# Fitting a nanobody to a helical surface of an MPN domain

The surface considered here belongs to an MPN domain-containing protein from Bacteroidota. It is built mainly from two helical stretches and their adjoining loops, and it mixes aromatic, aliphatic and charged side chains.

Target sequence: MDKKNIRQSKDVADHLKYLLQFESRELFMVLLLNQANKVIHEEILSEGGITGTVADPRIIFKLALSHEATGFIICHNHPSGQLKPSNMDDVLTEKIKKGAAYFDIKLIDHLIVSTEGYYSYAEQSLNW

Starting nanobody (VHH): QVQLVESGGGLVQAGGSLRLSCAASGYTFDDYAMGWFRQAPGKEREGVAAMVEDGSYSLYADSVKGRFTISRDKGKNTVYLQMDSLKPEDTATYYCAALDLLSTSPDFLHWGQGTQVTVSS

In silico complex, binder last:
């Protein structure tokens, strides 16, 4: 994915689905982008237990700043196959989005992937 | 209960300097990203400077880069904005903000009351 210009959620979702769809644990991953919307870094940030994953925004922002990223995509999988965000997913997403603005970095999308497909906050939210 | 109190604002001539302080209470300093924002009359609030919770990275708006410096004193639980080479365009109310990076509550962004900076030509 490193050299693709990220303009479509499907391109990123297909890549991340390939990596994550069969994982038995929730994994949380970040993709960092430059000003040309090319992926310059990808990293799994946390591994969750059977029922959920706790992402640490401190790690996301320091990673983005250290790579001089101008935008990023976050993604996690649901081993259950469910694509709908949980309430906890929504709270985390809002915190990361507001924190990203704090550091003048753009949260481009939050993707949820599973064997059933993907959910994109950017595609599904009227206020993204 | 996070409380932020800004101080150090005032009237200064163009080319002058001020140092703003933001005293924080009610939180562990290491858990919060700190930032300075400003709002001029009739304009939207804009980011000026920000610092990650451990101080390892700082970010500045292009309009202030090279002139402003964010710093902190961990022992005093205080964040500073050193403003050098001030311009009339820097005139605004300056706000300190704290972002609780570890909270699971929707109430994770806290603002101070603001301090006025006026730069005369």
């Amino acid at each position: 994915m490193d050299k693709k210009n990220i303009r479509q959620s499907k391109d990123v979702a297909d890549h991340l689905k390939y990596l994550l769809q069969f994982e038995s644990r929730e994994l949380f991953m970040v993709l960092l982008l430059n000003q040309a919307n090319k992926v310059i870094h990808e990293e799994i940030l946390s591994e969750g237990g059977i029922t959920g994953t706790v992402a640490d925004p401190r790690i996301i922002f320091k990673l983005a700043l250290s790579h001089e990223a101008t935008g990023f995509i976050i993604c996690h999988n649901h081993p259950s196959g469910q694509l709908k965000p949980s309430n906890m997913d929504d709270v985390l997403t809002e915190k990361i989005k507001k924190g990203a603005a704090y550091f003048d970095i753009k949260l481009i999308d939050h993707l949820i992937v599973s064997t059933e497909g993907y959910y994109s906050y950017a595609e599904q939210s009227l206020n993204w | 209960q996070v409380q932020l109190v800004e101080s150090g604002g005032g009237l200064v001539q163009a080319g002058g300097s001020l140092r703003l302080s933001c005293a924080a209470s009610g939180y562990t300093f290491d858990d919060y990203a700190m930032g300075w924002f400003r709002q001029a009359p009739g304009k939207e609030r804009e980011g000026v400077a920000a610092m990650v919770e451990d101080g390892s990275y700082s970010l500045y708006a292009d309009s202030v880069k090279g002139r402003f410096t964010i710093s902190r004193d961990k022992g005093k639980n205080t964040v500073y904005l050193q403003m050098d080479s001030l311009k009339p365009e820097d005139t605004a109310t300056y706000y300190c903000a704290a972002l609780d990076l570890l909270s699971t509550s929707p109430d994770f962004l806290h603002w101070g009351q603001g301090t006025q900076v006026t730069v005369s030509s």

All structures and binding outcomes were computed from models of the complex, and none was measured. Residues are numbered sequentially along each chain, without an antibody numbering scheme, and belong to the binder unless marked as the target's. At each step, a script made substitutions in the working design, the best one so far.

## CDR1, CDR2 and the target surface

Step 1 combined D31S and G35P in CDR1 with L59P in CDR2. Versus the starting design, this variant was probably the weaker binder. Neither could be placed reliably on the target, so contacts could not explain the difference. Proline restricts the backbone and removes a hydrogen-bond donor, which may have strained the nanobody's fold.

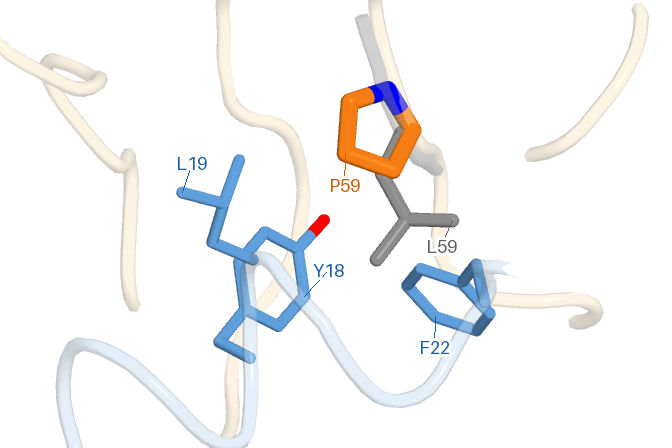
L59P near target Y18, L19 and F22, with the old binder laid onto the new pose, the old side chain gray, the new one orange and target residues blue. Each close-up shows one of several predicted models, with close polar atoms joined by dashes; the text follows the consensus of the predictions, so the two can differ.

Step 2 made L59Y alone, and its predicted effect was to improve binding greatly. The nanobody now took a definite position, with Y59 against target F103 and D104, where a helix gives way to a loop. Tyrosine plausibly suited this boundary by offering a ring to the phenylalanine and a polar tip to its surroundings. L59Y entered the working design.

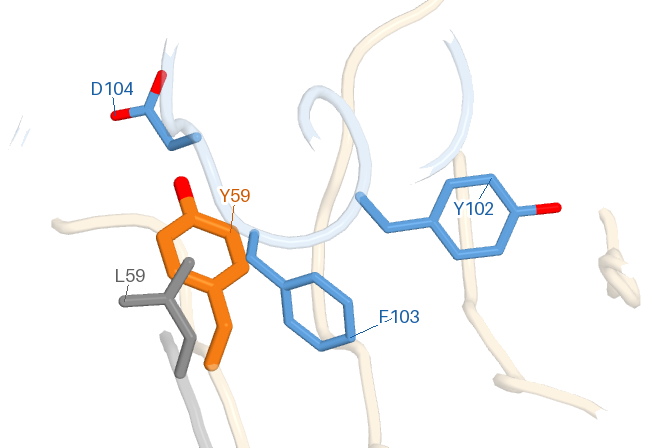
L59Y beside target Y102, F103 and D104.

After step 3, which joined G35L and Y59R with A98M in CDR3, the binder was expected to show roughly the same affinity as the working design. R59 kept target F103 but traded target D104 for L65. L35 settled against target Y102, which the glycine had only grazed, while M98 found no lasting partner.

Elsewhere, the D31 backbone gained a hydrogen bond to target R58 and L101 reached target P57 and K95, but A50 and A97 left target Y102, and Y57 left target K62. Gains and losses may have cancelled, and none of the substitutions was kept.

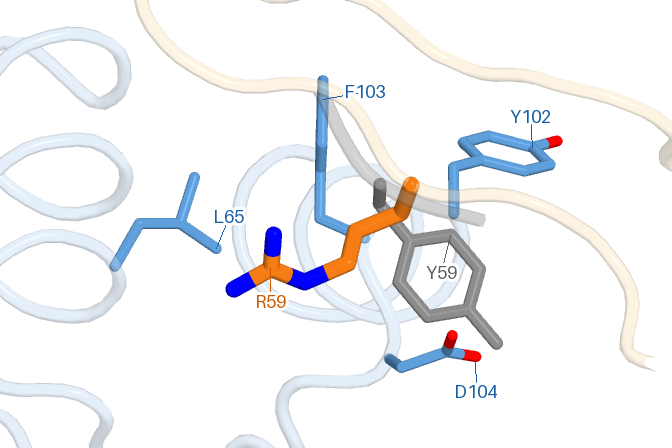
Y59R with target L65, Y102, F103 and D104.

## CDR3 between the helices

In step 4, given L101V, predicted binding dropped sharply. L101 had rested on target R58 and F61, and the shorter valine held the arginine but lost the ring. A backbone hydrogen bond to target K95 passed from D100 to V101, F108 left target V91, and L99 met target F61 and G99. This rearrangement apparently did not repay the lost packing, so leucine stayed.

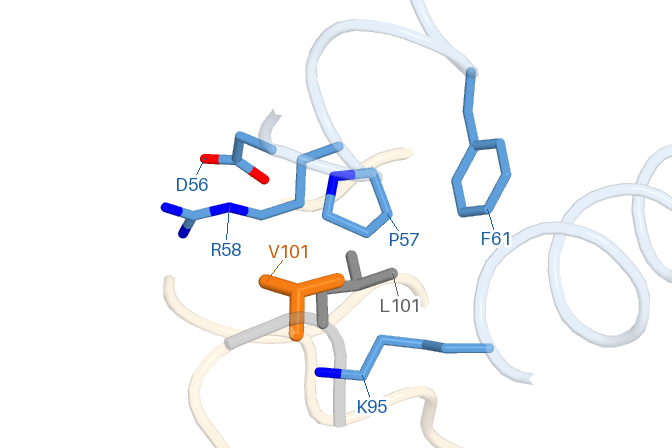
L101V with target D56, P57, R58, F61 and K95.

## CDR2 at the target's aromatic pair

The expected effect of step 5, A50V, was detrimental. Alanine had fitted against both target Y102 and F103, whereas valine touched only the latter. Although L101 gained target P57, D100 lost its backbone bond to target K95 and F108 left target V91 and E94. The added bulk may have shifted the way the nanobody sat, and alanine was retained.

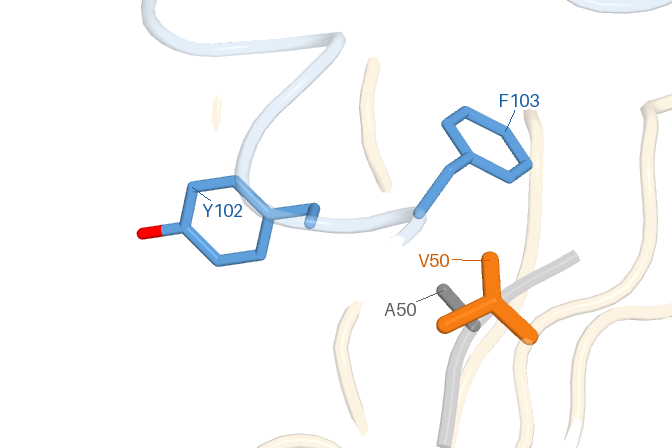
A50V beside target Y102 and F103.

Applied to the working design in step 6, Y59E strongly disfavored modelled binding. Glutamate still touched target F103 but lost target D104, and A97 came away from target Y102. Removing the ring and placing a negative charge near an aspartate were both plausible costs. The substitution was discarded.

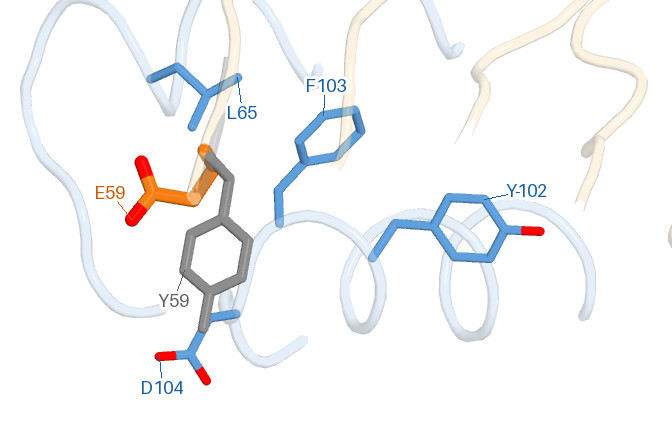
Y59E with target L65, Y102, F103 and D104.

Step 7 tried Y59I, and versus the working design this variant was predicted to be a much weaker binder. Isoleucine likewise kept target F103 without D104, while L99 gained target G99 and F108 lost target V91. Since an uncharged replacement also fared poorly, tyrosine's shape and reach seemed to matter, and it remained in place.

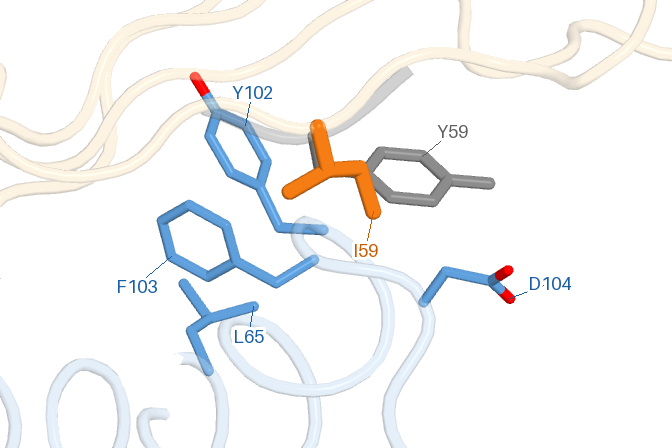
Y59I with target L65, Y102, F103 and D104.

## The binder along the helix bearing target K62

Step 8 made E53I in CDR2, and its computed effect was to reduce binding greatly. E53 had lain against target R58 and formed a salt bridge with target K62. Isoleucine, which cannot pair with a positive charge, made no persistent contact. V52 shifted from target K62 to R58, L102 lost that arginine, and the backbone bond to target K95 passed from D100 to L101. This basic patch appeared to favor an acid, and E53 stayed.

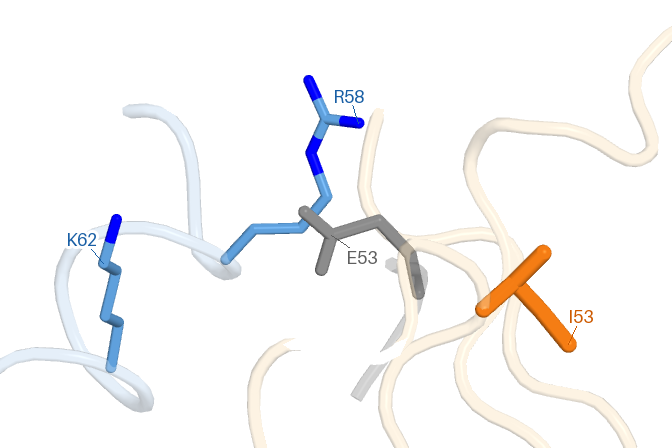
E53I near target R58 and K62.

After step 9, combining Y57L and Y59N in CDR2 with S103I in CDR3, the binder showed a predicted loss in affinity. L57 preserved the tyrosine's contacts with target K62, L65 and S66. I103 retained the hydrogen bond to target K95, which came from the backbone. N59 gave up the tyrosine's packing for contact with target L65 and a hydrogen bond to the backbone of target F103.

L101 also gained target P57, while F108 lost target V91. The loss of aromatic surface may have mattered, but no single substitution could be blamed, and all were dropped.

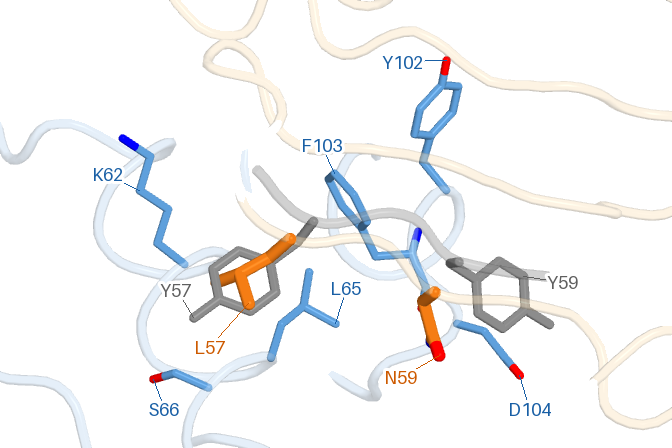
Y57L and Y59N with target K62, L65, S66, Y102, F103 and D104.

In step 10, given D54W, Y57W and L101R, modelled binding fell steeply. The variant had no dependable placement, so its contacts were unknown. Previously, D54 had formed a salt bridge with target K62, Y57 had lain along the same helix, and L101 had touched target R58 and F61. A lost charge pair, crowding by tryptophans and repulsion between arginines were all possible causes. The working design was unchanged.

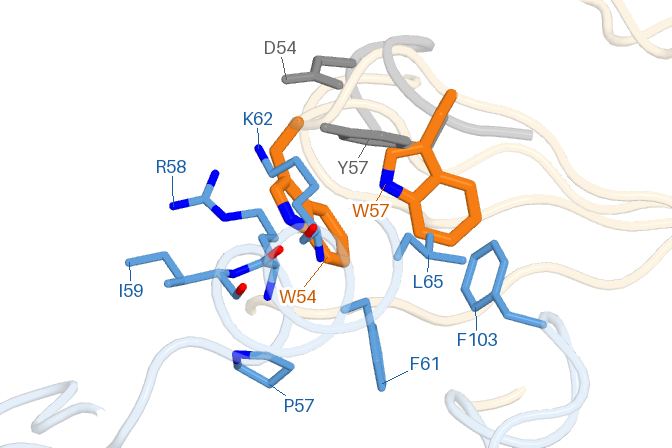
Y57W and D54W, with the variant laid onto the earlier design's pose, near target R58, F61, K62, L65 and F103.

The predicted effect of step 11, Y57F, S58T and Y59L, was severely detrimental. Again the model could not settle where the nanobody sat. S58 had lacked a stable target partner, whereas both tyrosines had been in the interface. Restoring the starting leucine at position 59 was a likely contributor, though this step did not isolate it. Nothing was carried forward.

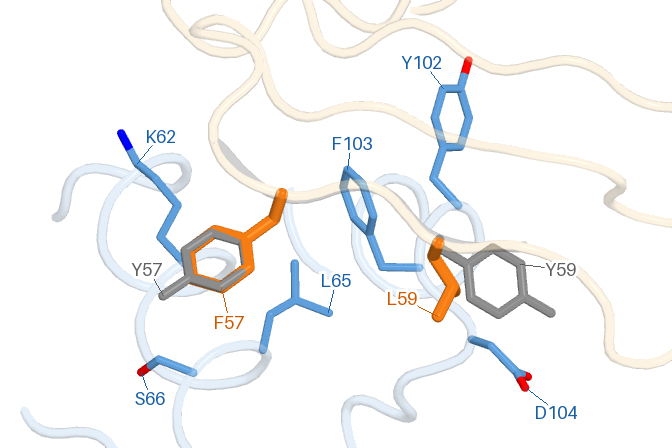
Y57F and Y59L with target K62, L65, S66, Y102, F103 and D104.

## CDR3 at the rim

Applied in step 12, T104Q was about neutral for predicted binding. Threonine had only brushed target V91 and K95, and glutamine made similarly faint contact with target V54, M88 and V91. So peripheral a position probably contributed little either way, and threonine was kept.

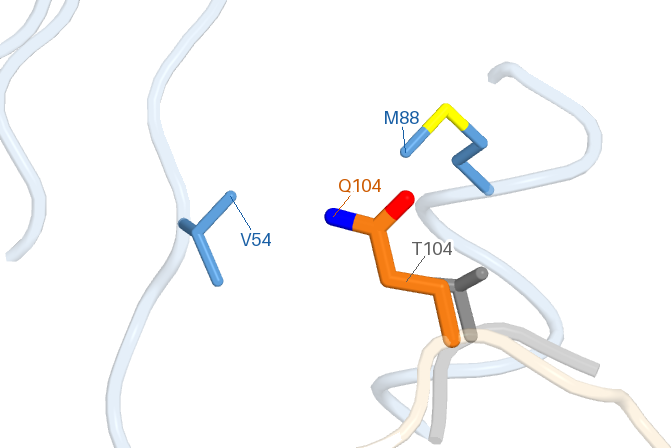
T104Q near target V54 and M88.

## CDR1 and CDR2 around target Y102 and F103

Step 13 made A33L in CDR1, and versus the working design this variant was probably the stronger binder. Alanine had reached only target F103, while leucine spread across target G99, Y102 and F103. Y59 also gained target Y102, and L99 gained target K98. A glycine leaves room on a helix surface, and leucine plausibly filled that space beside the rings. A33L joined the working design.

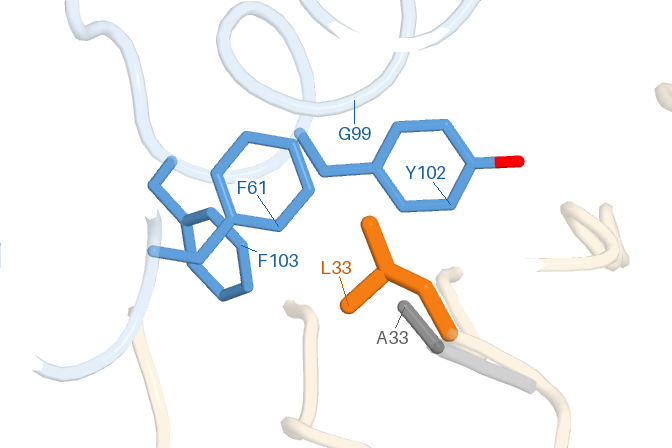
A33L among target F61, G99, Y102 and F103.

Step 14 tried Y59I in this new background, and its expected effect was again to reduce binding greatly. Tyrosine had covered target Y102, F103 and D104, but isoleucine met only the phenylalanine. D31 gained a salt bridge with target R58, while D100 lost its backbone bond to target K95. The extra packing from L33 apparently could not stand in for Y59, which was retained.

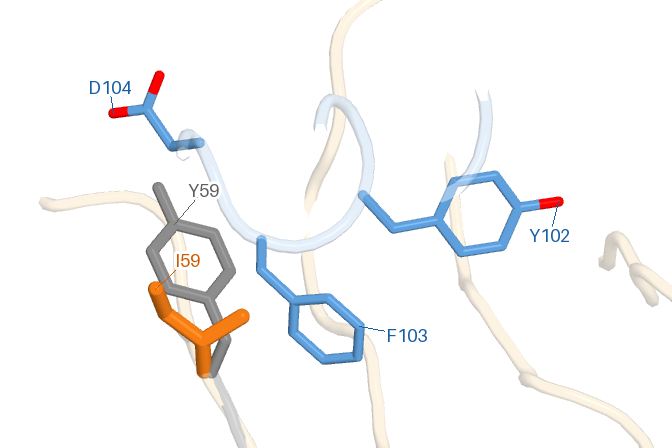
Y59I beside target Y102, F103 and D104.

## CDR3 across target R58, K95 and K98

After step 15, combining L101V, L102I and L109D, the binder showed a predicted gain in affinity. V101 lay against target P57 and R58, giving up target F61 and the backbone bond that L101 had by then formed with target K95. I102 kept the leucine's contact with target R58. L109 had merely skimmed target K98 and Y102, whereas D109 formed a salt bridge with that lysine. A98 also gained a backbone hydrogen bond to target Y102, and L99 reached target G99.

The new charge pair was an attractive explanation, but it was never tested alone. L101V had fared badly by itself in step 4, so either its companions outweighed its cost or its effect depended on the background. All three substitutions were carried forward.

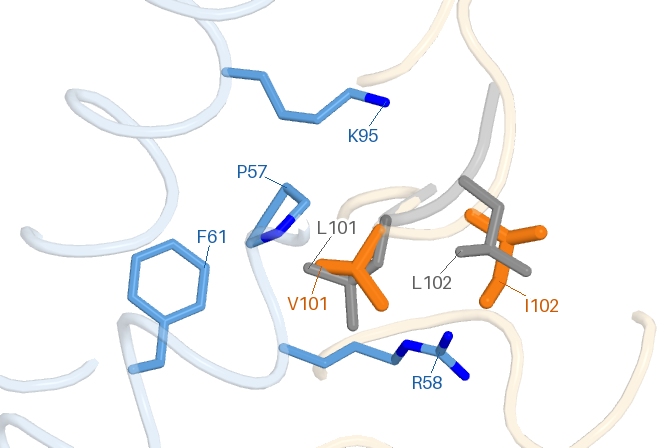
L101V and L102I with target P57, R58, F61 and K95.

In step 16, given S105T, computed binding stayed about level. Serine and threonine both made only glancing contact with target V91, so the extra methyl group seemed to add nothing. Serine remained.

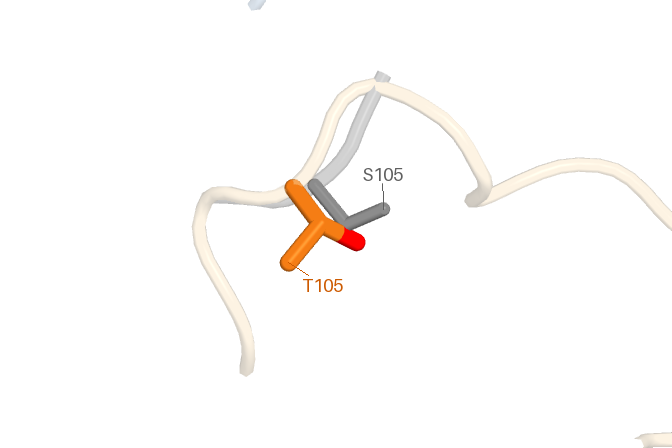
S105T, with no target residue close enough to be drawn.

## The interface as a whole

The best design carried A33L, L59Y, L101V, L102I and L109D. It had a confidently modelled interface and was predicted to bind far better than the start.

Final sequence: QVQLVESGGGLVQAGGSLRLSCAASGYTFDDYLMGWFRQAPGKEREGVAAMVEDGSYSYYADSVKGRFTISRDKGKNTVYLQMDSLKPEDTATYYCAALDVISTSPDFDHWGQGTQVTVSS

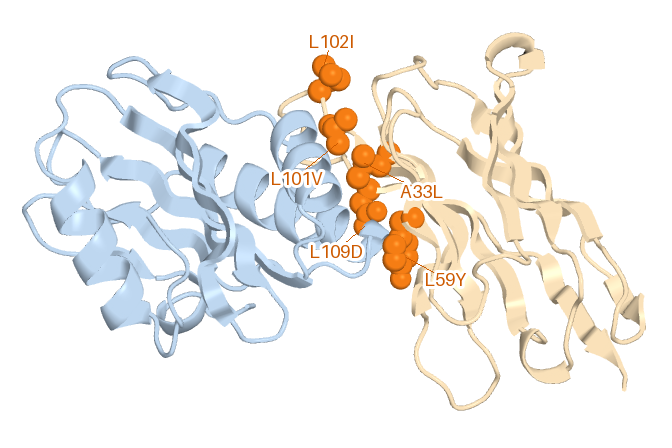
The whole final complex, with the target pale blue, the binder pale orange and side chains that differ from the start as orange spheres.

The predictions favored a close hydrophobic fit around target Y102 and F103, supplied by L33, framework F37, A50, V52, A97 and L99. Size mattered locally, with leucine preferred over alanine at position 33 but alanine over valine at position 50. Tyrosine was the best-supported choice at position 59, spanning target F103 and D104, and arginine matched it only alongside other substitutions.

Around this core, the favored design set acids against lysines, with E53 and D54 at target K62 and D109 at target K98, although only E53 was tested alone. Y57 lay along target K62, L65 and S66, aliphatic V101 and I102 covered target R58, and F108 rested on target V91, E94 and K95. The backbones of A98, D100 and S103 added hydrogen bonds.

The predictions argued against glutamate or isoleucine at position 59, against trading the acid at position 53 for isoleucine and, less specifically, against the combinations carrying prolines or tryptophans. They favored a binder that enclosed the target's aromatic pair without crowding it and met the neighboring lysines with negative charge.